# Interface mutations in a minibinder against a bacterial ribosomal subunit interface protein

The binder covered the edge of a β-sheet in the target, a bacterial ribosomal subunit interface protein. This surface comprised the N-terminal strand, the loop after it, the adjoining face of the sheet and an arginine-bearing stretch of helix. All structures and effects on binding described here came from computation rather than experiment.

Target sequence: MRITITARHTAVDDDLRAHTRERLEKVVKLVRRPHHAHVIFTEDHGEAGVEIEIHAPRGRIHVAKSQAGDHRSALDSAIARVKRQLLDGKQTPRARRTTRRGRGNGSRVPETR

Starting sequence of the 68-residue minibinder: MITIKRISDNFFEFYDSNGKMIANREVDADSFTARQVLDAFLNAMKPDGEFSPAEIDSMYRQLERLLQ

Backbone model:
Amino acid sequence: MRITITARHTAVDDDLRAHTRERLEKVVKLVRRPHHAHVIFTEDHGEAGVEIEIHAPRGRIHVAKSQAGDHRSALDSAIARVKRQLLDGKQTPRARRTTRRGRGNGSRVPETR
Amino acid sequence: MITIKRISDNFFEFYDSNGKMIANREVDADSFTARQVLDAFLNAMKPDGEFSPAEIDSMYRQLERLLQ
Repeated sequence: MRITITARHTAVDDDLRAHTRERLEKVVKLVRRPHHAHVIFTEDHGEAGVEIEIHAPRGRIHVAKSQAGDHRSALDSAIARVKRQLLDGKQTPRARRTTRRGRGNGSRVPETR
Repeated sequence: MITIKRISDNFFEFYDSNGKMIANREVDADSFTARQVLDAFLNAMKPDGEFSPAEIDSMYRQLERLLQ
């Protein structure tokens, strides 16, 4: 898995970067064949920010942003948000109802079944 | 003119022409090409505005050397 961590106009120490990589490696396991992940640490008007982008197959990009009083808190919040996005995508293959046009459609159900 | 320093195998610092660090990045250097690293940096720095073509070319050449 390819992971990039960027700090824009702010400092992020080695411990936070290591923690970030460790957390992201667990989150990307929720994606089949992930392409890469990018974390951006920012600071704006004294508030710490984190943006997470996870690039998945078929051009999917999962993005979460959070802000907090420090980068660790912002990171944890952004991780939780992106993790929820990934889990929602996996959770309900059957909850997606076929439309009326979907009945008899063989796009996903081959005729051999 | 942007100067890129490879501080360790996977850690890079980016400095402006005044010597001020404008960004630092941890990158799995074995997993990315110089173009990929450059494009991600440019995207992350969009709020700062655009870099000149000469600056972009300089950064690309620096990354090619650093990622060897």

In the starting model, the binder's third strand paired with the target's N-terminal segment through backbone hydrogen bonds, and its first helix lay against the sheet. Each design introduced two binder mutations into the incumbent, the best design up to that point, so every outcome belonged to a pair.

## The paired strand and its flanking contacts

Design 1 changed Phe11 to Trp in the binder's second strand and Ala23 to Ile in its third. Phe11 had rested against target Arg17, while Ala23 only grazed target Ala7. The variant was expected to bind less tightly than the incumbent. It could not be placed reliably on the target, so crowding by the larger side chains remained only a possible explanation.

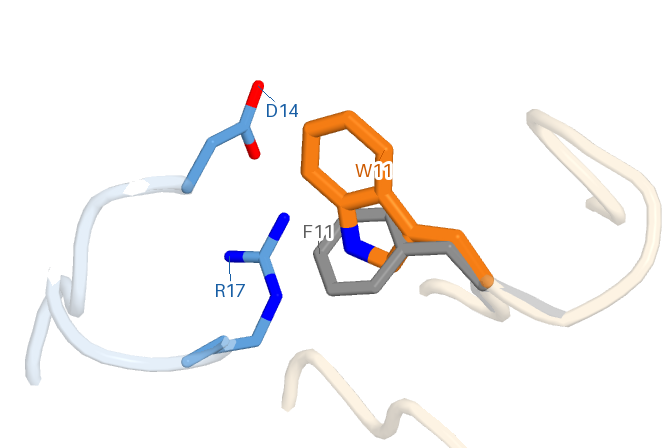
Phe11 to Trp, superimposed on the incumbent, with the old side chain in gray, the new one in orange and target Asp14 and Arg17 in blue. These views use one predicted model apiece and draw its polar contacts as dashes; the text counts only contacts that most of the models share.

Design 2 combined Asn24 to Leu in the third strand with Phe32 to Gln in the following loop. Asn24 had paired with the backbone of target Ala7, and Phe32 had lain against target Arg2. The predicted grip on the target was looser than before. No dependable model of the complex emerged to show which mutation was responsible.

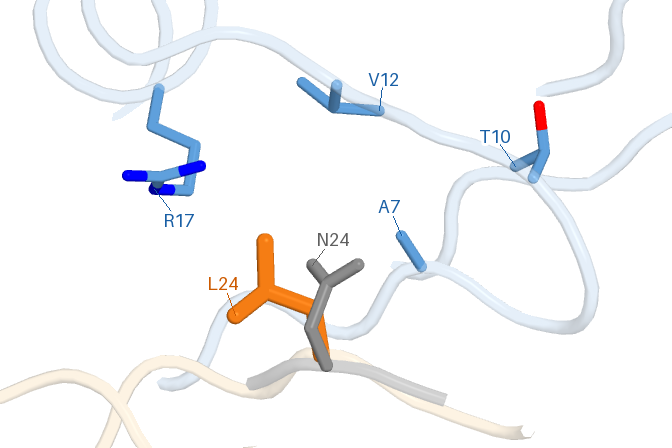
Asn24 to Leu, superimposed on the incumbent, near target Ala7, Thr10, Val12 and Arg17.

Design 3 carried Glu26 to Ile in the third strand and Ala40 to Leu in the first helix. Glu26 had paired with the backbone of target Ile5 and formed salt bridges with target Arg17 and Arg21, whereas Ala40 scarcely reached target His38. Swapped into the incumbent, the mutations impaired computed binding. The bound arrangement was uncertain, but isoleucine cannot form salt bridges or side-chain hydrogen bonds, which may have mattered beside the arginines.

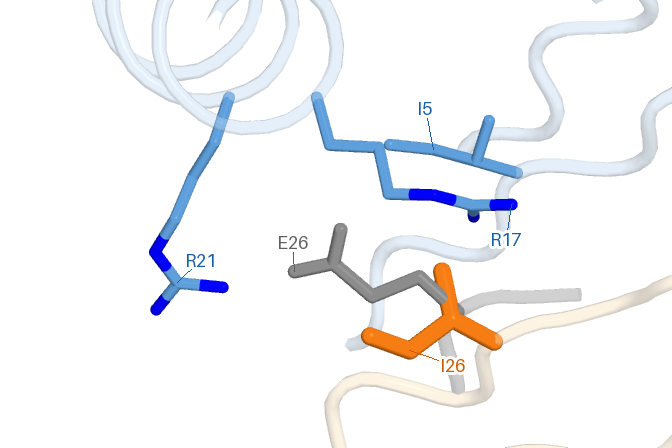
Glu26 to Ile, with target Ile5, Arg17 and Arg21.

Design 4 altered the first helix with Ala44 to Phe and Met45 to Asn. Ala44 had nestled against target Thr6 and Ile40, with a backbone hydrogen bond to target Arg8, and Met45 had contacted target Arg8 and His9. The pair was predicted to weaken binding. New contacts could not be assigned, although a phenyl ring may have been too large for the alanine's site, and asparagine offered less nonpolar surface than methionine.

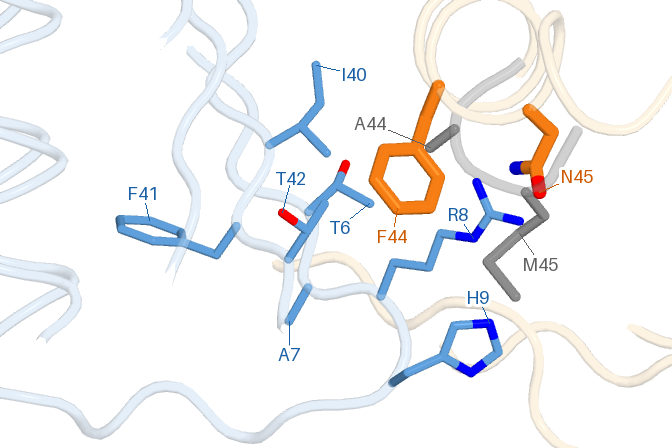
Ala44 to Phe and Met45 to Asn, with target residues including Thr6, Arg8, His9 and Ile40.

Design 5 introduced Asn24 to Arg and Asp28 to Gln, both in the third strand. Asn24 had bonded to target Ala7 through the backbone, and Asp28 had no consistent partner. This variant was expected to hold the target less tightly than the incumbent. Its placement was unresolved, but a shift toward positive charge plausibly suited the arginine-rich surface poorly.

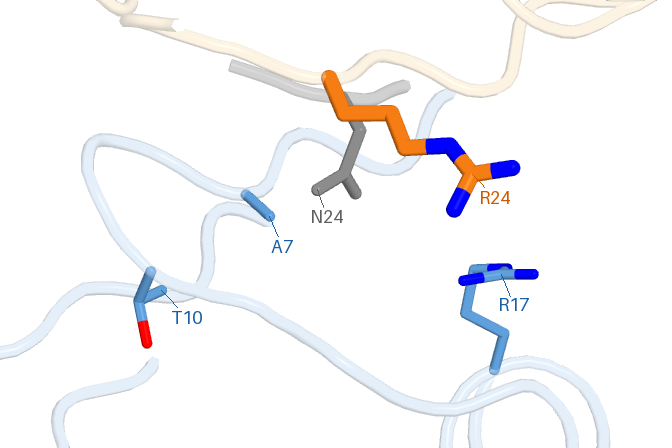
Asn24 to Arg, with target Ala7, Thr10 and Arg17.

Design 6 paired Asp28 to Asn with Pro47 to Ala. The aspartate had made no lasting contact, while the proline, in the first helix, had leaned on target Arg8. The modelled grip loosened. In the absence of a trustworthy structure, loss of the proline ring's packing could only be suggested as a cause.

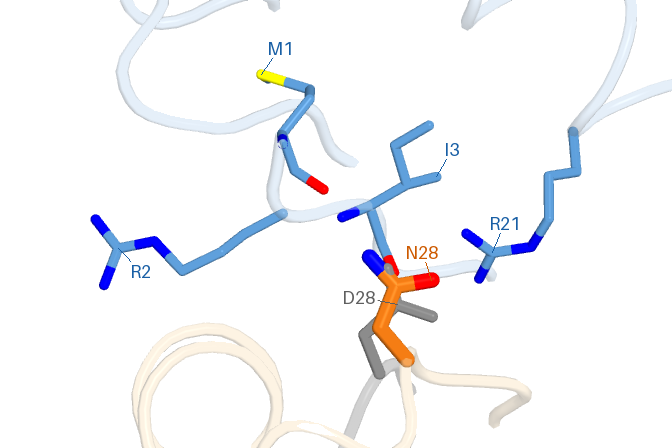
Asp28 to Asn, superimposed on the incumbent, near target Met1, Arg2, Ile3 and Arg21.

Design 7 changed Phe11 to Thr, where the ring had met target Arg17, and Ala40 to Val, at the fringe of target His38. Introduced into the incumbent, these mutations reduced predicted binding. The complex was poorly defined. Aromatic rings pack well against arginine, and the short threonine may have been unable to replace that contact.

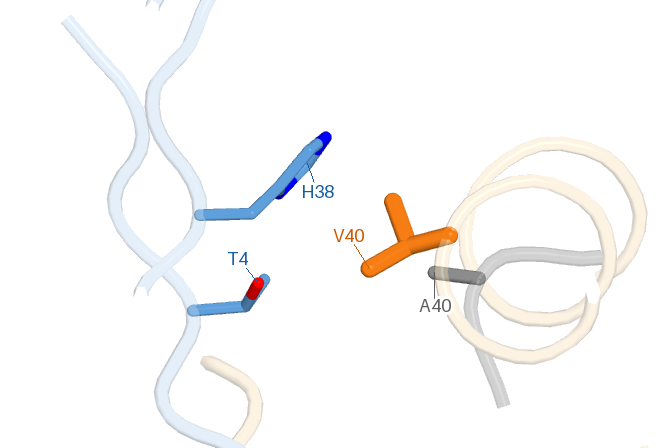
Ala40 to Val, with target Thr4 and His38.

Design 8 combined Ile22 to Tyr with Asp28 to Asn in the third strand. Ile22 had both packed against target His9 and paired with its backbone, whereas Asp28 had no stable hold on the target. The calculation predicted weaker binding and yielded no reliable contacts to explain it. Asn28 had also appeared in design 6, but was never examined alone.

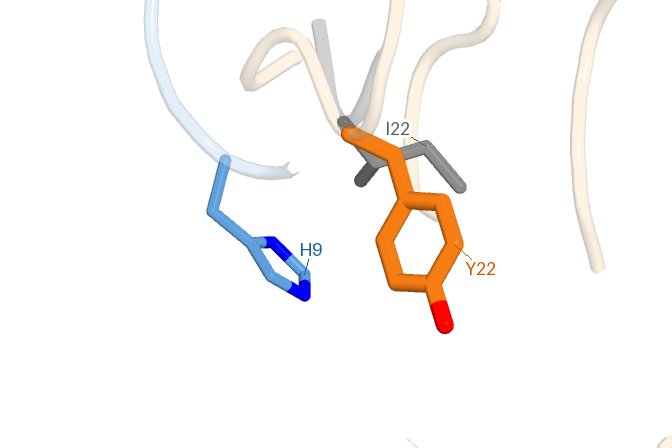
Ile22 to Tyr, with target His9.

## The third strand and the target's helical arginines

Design 9 introduced Ala23 to Phe and Glu26 to Tyr. Ala23 had brushed target Ala7, and Glu26 had formed ion pairs with target Arg17 and Arg21. The variant was expected to bind more weakly than the incumbent. No convincing bound position was found, leaving added bulk and lost negative charge as possible causes.

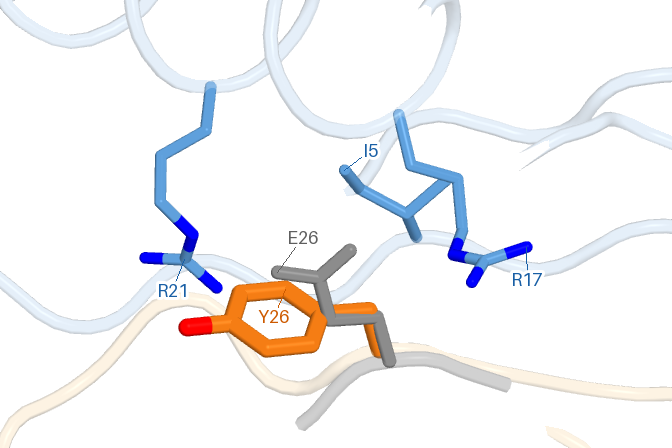
Glu26 to Tyr, superimposed on the incumbent, near target Ile5, Arg17 and Arg21.

Design 10 carried Arg25 to Lys in the third strand and Ala44 to Gly in the helix. Arg25 had lain against target Thr6 and hydrogen-bonded to it, and Ala44 had touched target Thr6 and Ile40. The computed grip was weaker than before. The geometry remained uncertain, though lysine has fewer hydrogen-bonding options than arginine, and glycine both removes a methyl group and tends to destabilize helices. Either mutation could have contributed.

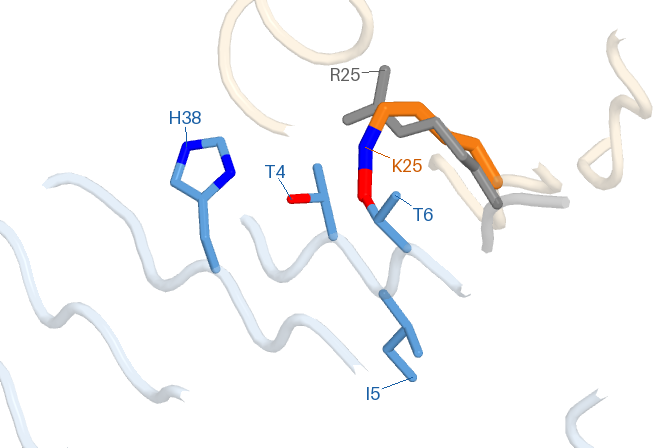
Arg25 to Lys, with target Thr4, Ile5, Thr6 and His38.

Design 11 changed Asn24 to Phe and Glu26 to Tyr. The original residues had paired with the backbones of target Ala7 and Ile5, respectively, and Glu26 had also engaged the target's helical arginines. Placed in the incumbent, the pair impaired predicted binding. No firm model was obtained, but two rings on the same face of the strand may have been hard to accommodate.

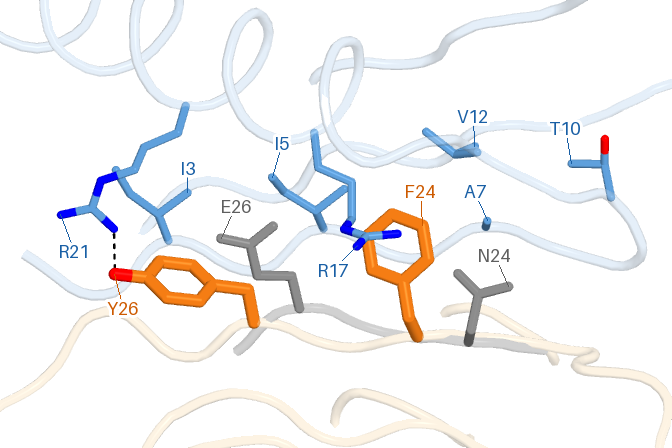
Asn24 to Phe and Glu26 to Tyr, with target residues including Ile5, Ala7, Arg17 and Arg21.

Design 12 combined Glu26 to Thr with Asp28 to Phe. Glu26 had supplied the salt bridges to target Arg17 and Arg21, while Asp28 had lacked a regular partner. The pair was predicted to strengthen binding greatly, and this design replaced the starting sequence as the incumbent.

Thr26 kept the backbone pairing with target Ile5, and both touched and hydrogen-bonded to target Arg17. Phe28 paired with the backbone of target Ile3 and settled against target Ile3, Ile5 and Arg21. In the binder's loop, Ala29 replaced Ser31 and Phe32 against target Arg2. The gain probably reflected longer strand pairing and coverage of a nonpolar patch, with threonine favoring the strand conformation while remaining polar, although the contributions were not separated.

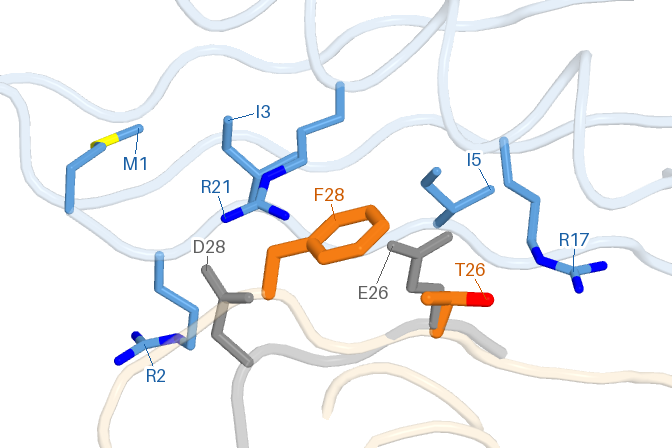
Glu26 to Thr and Asp28 to Phe, with target residues including Ile3, Ile5, Arg17 and Arg21.

Design 13 introduced Thr26 to Glu and, in the first helix, Gln36 to Glu. Thr26 had hydrogen-bonded to target Arg17, and Gln36 had only skimmed target Arg2. The variant was expected to bind far less tightly than the new incumbent.

Glu26 retained the backbone pairing and formed a salt bridge with target Arg17, as Glu36 did with target Arg2. Binder Arg25 gained contact with target Thr4, and binder Ser31 a backbone hydrogen bond to target Arg2. These contacts did not explain the loss, though salt bridges do not always repay the cost of stripping water from charged groups.

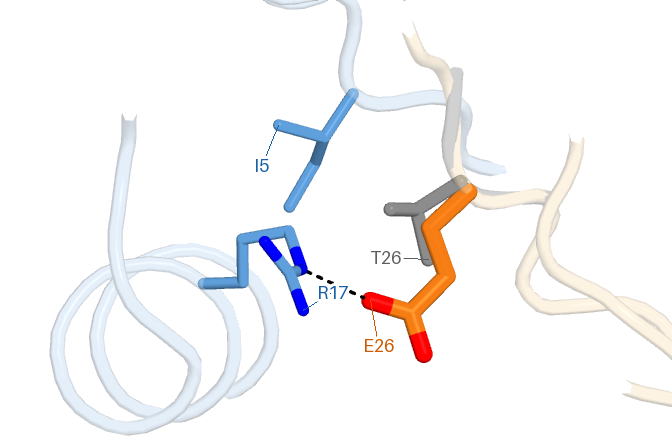
Thr26 to Glu, with target Ile5 and Arg17.

Design 14 paired Thr26 to Glu with Phe28 to Ile. The threonine had engaged target Arg17, and the phenylalanine had covered target Ile3, Ile5 and Arg21. The predicted grip was looser than the incumbent's.

Glu26 again formed a salt bridge with target Arg17, and Ile28 kept the phenylalanine's partners. Binder Arg25 and Gln36 gained packing against target Thr4 and Arg2, respectively. Both designs that restored glutamate had fared worse, suggesting a preference for threonine at binder position 26, but each carried a second mutation.

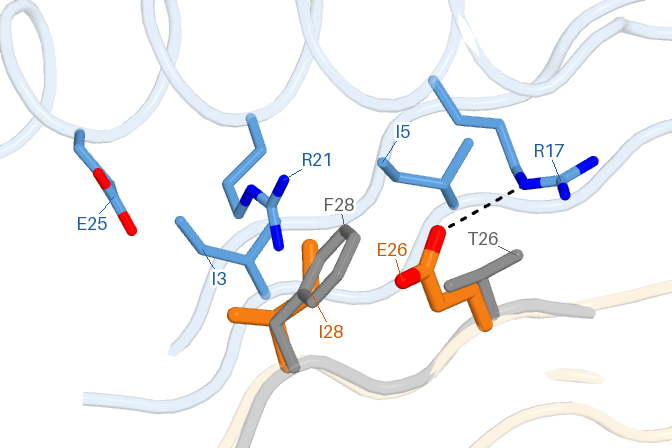
Phe28 to Ile and Thr26 to Glu, with target Ile3, Ile5, Arg17, Arg21 and Glu25.

## The face of the target's sheet

Design 15 changed Arg25 to Gln in the third strand and Asn43 to Glu in the first helix. In the incumbent, Arg25 had hydrogen-bonded to target Thr6 and His38, while Asn43 made only marginal contact with target Glu53. Together the mutations boosted computed binding by a wide margin, and both were carried forward alongside Thr26 and Phe28.

Gln25 lay against target Thr4 without the arginine's hydrogen bonds. Glu43 touched target Glu53, close to the like charges of both that residue and target Glu51. Binder Gln36 gained packing against target Arg2, while binder Val27 and Asp48 lost theirs against target Thr4 and His9, respectively. The contacts did not readily account for the improvement. A more negative binder may have better complemented the target's arginines overall, although added negative charge had not helped in design 13.

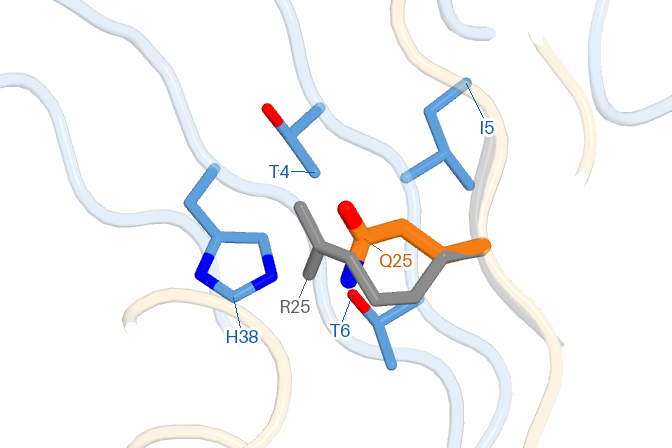
Arg25 to Gln, with target Thr4, Ile5, Thr6 and His38.

Design 16 combined Phe11 to Tyr with Ala44 to Thr. Phe11 had rested on target Arg17, and Ala44 on target Thr6 and Ile40. The pair was predicted to leave binding about unchanged, and the incumbent was retained.

Tyr11 hardly reached target Arg17. Thr44 preserved the alanine's contacts, adding hydrogen bonds to target Thr6 and His38 and packing against target Arg8. Binder Asn24 also bonded to the backbone of target Thr10, while binder Gln25 and Glu43 reached target Thr6 and His38, respectively. Gains around the helix may have offset a loss at binder position 11, or both mutations may have been nearly neutral.

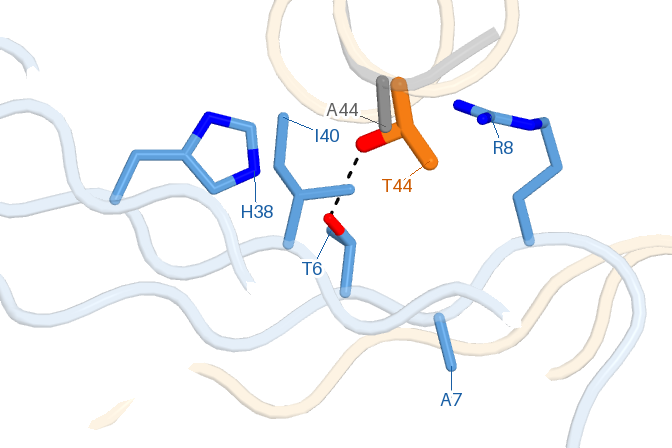
Ala44 to Thr, with target Thr6, Ala7, Arg8, His38 and Ile40.

## The interface as a whole

Design 15 was the best overall, with a confidently modelled interface and far better predicted binding than the starting sequence. It carried Arg25 to Gln, Glu26 to Thr, Asp28 to Phe and Asn43 to Glu.

Final sequence: MITIKRISDNFFEFYDSNGKMIANQTVFADSFTARQVLDAFLEAMKPDGEFSPAEIDSMYRQLERLLQ

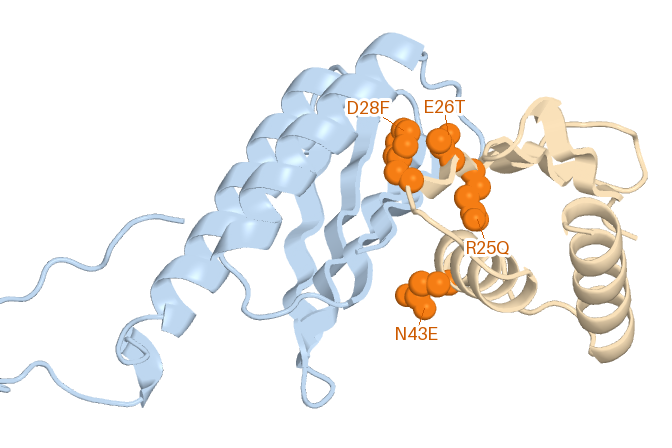
The final complex, with the target in pale blue, the binder in pale orange and the side chains that differ from the start as orange spheres.

The predictions favored a binder strand whose positions 22, 24, 26 and 28 paired with the backbones of target His9, Ala7, Ile5 and Ile3. The preferred side chains were a small, polar threonine at position 26, beside target Arg17, together with a large hydrophobic residue at 28, best represented by phenylalanine. Neutral glutamine at binder position 25 was favored jointly with glutamate at 43. Supporting contacts came from binder Phe11 against target Arg17, binder Val27, Ala29 and Gln36 around target Arg2, and binder Met45 and Pro47 against target Arg8. A small residue at binder position 44, alanine or possibly threonine, fitted over target Thr6 and Ile40.

With the caveat that mutations were always paired, the predictions disfavored larger residues at binder positions 22 to 24 and 40, isoleucine or tyrosine at 26, and phenylalanine or glycine at 44. They also disfavored glutamates at binder positions 26 and 36 together, despite the resulting salt bridges. Along this strand edge, extended backbone pairing with nonpolar cover was a better guide to predicted affinity than matching each target arginine with an acid.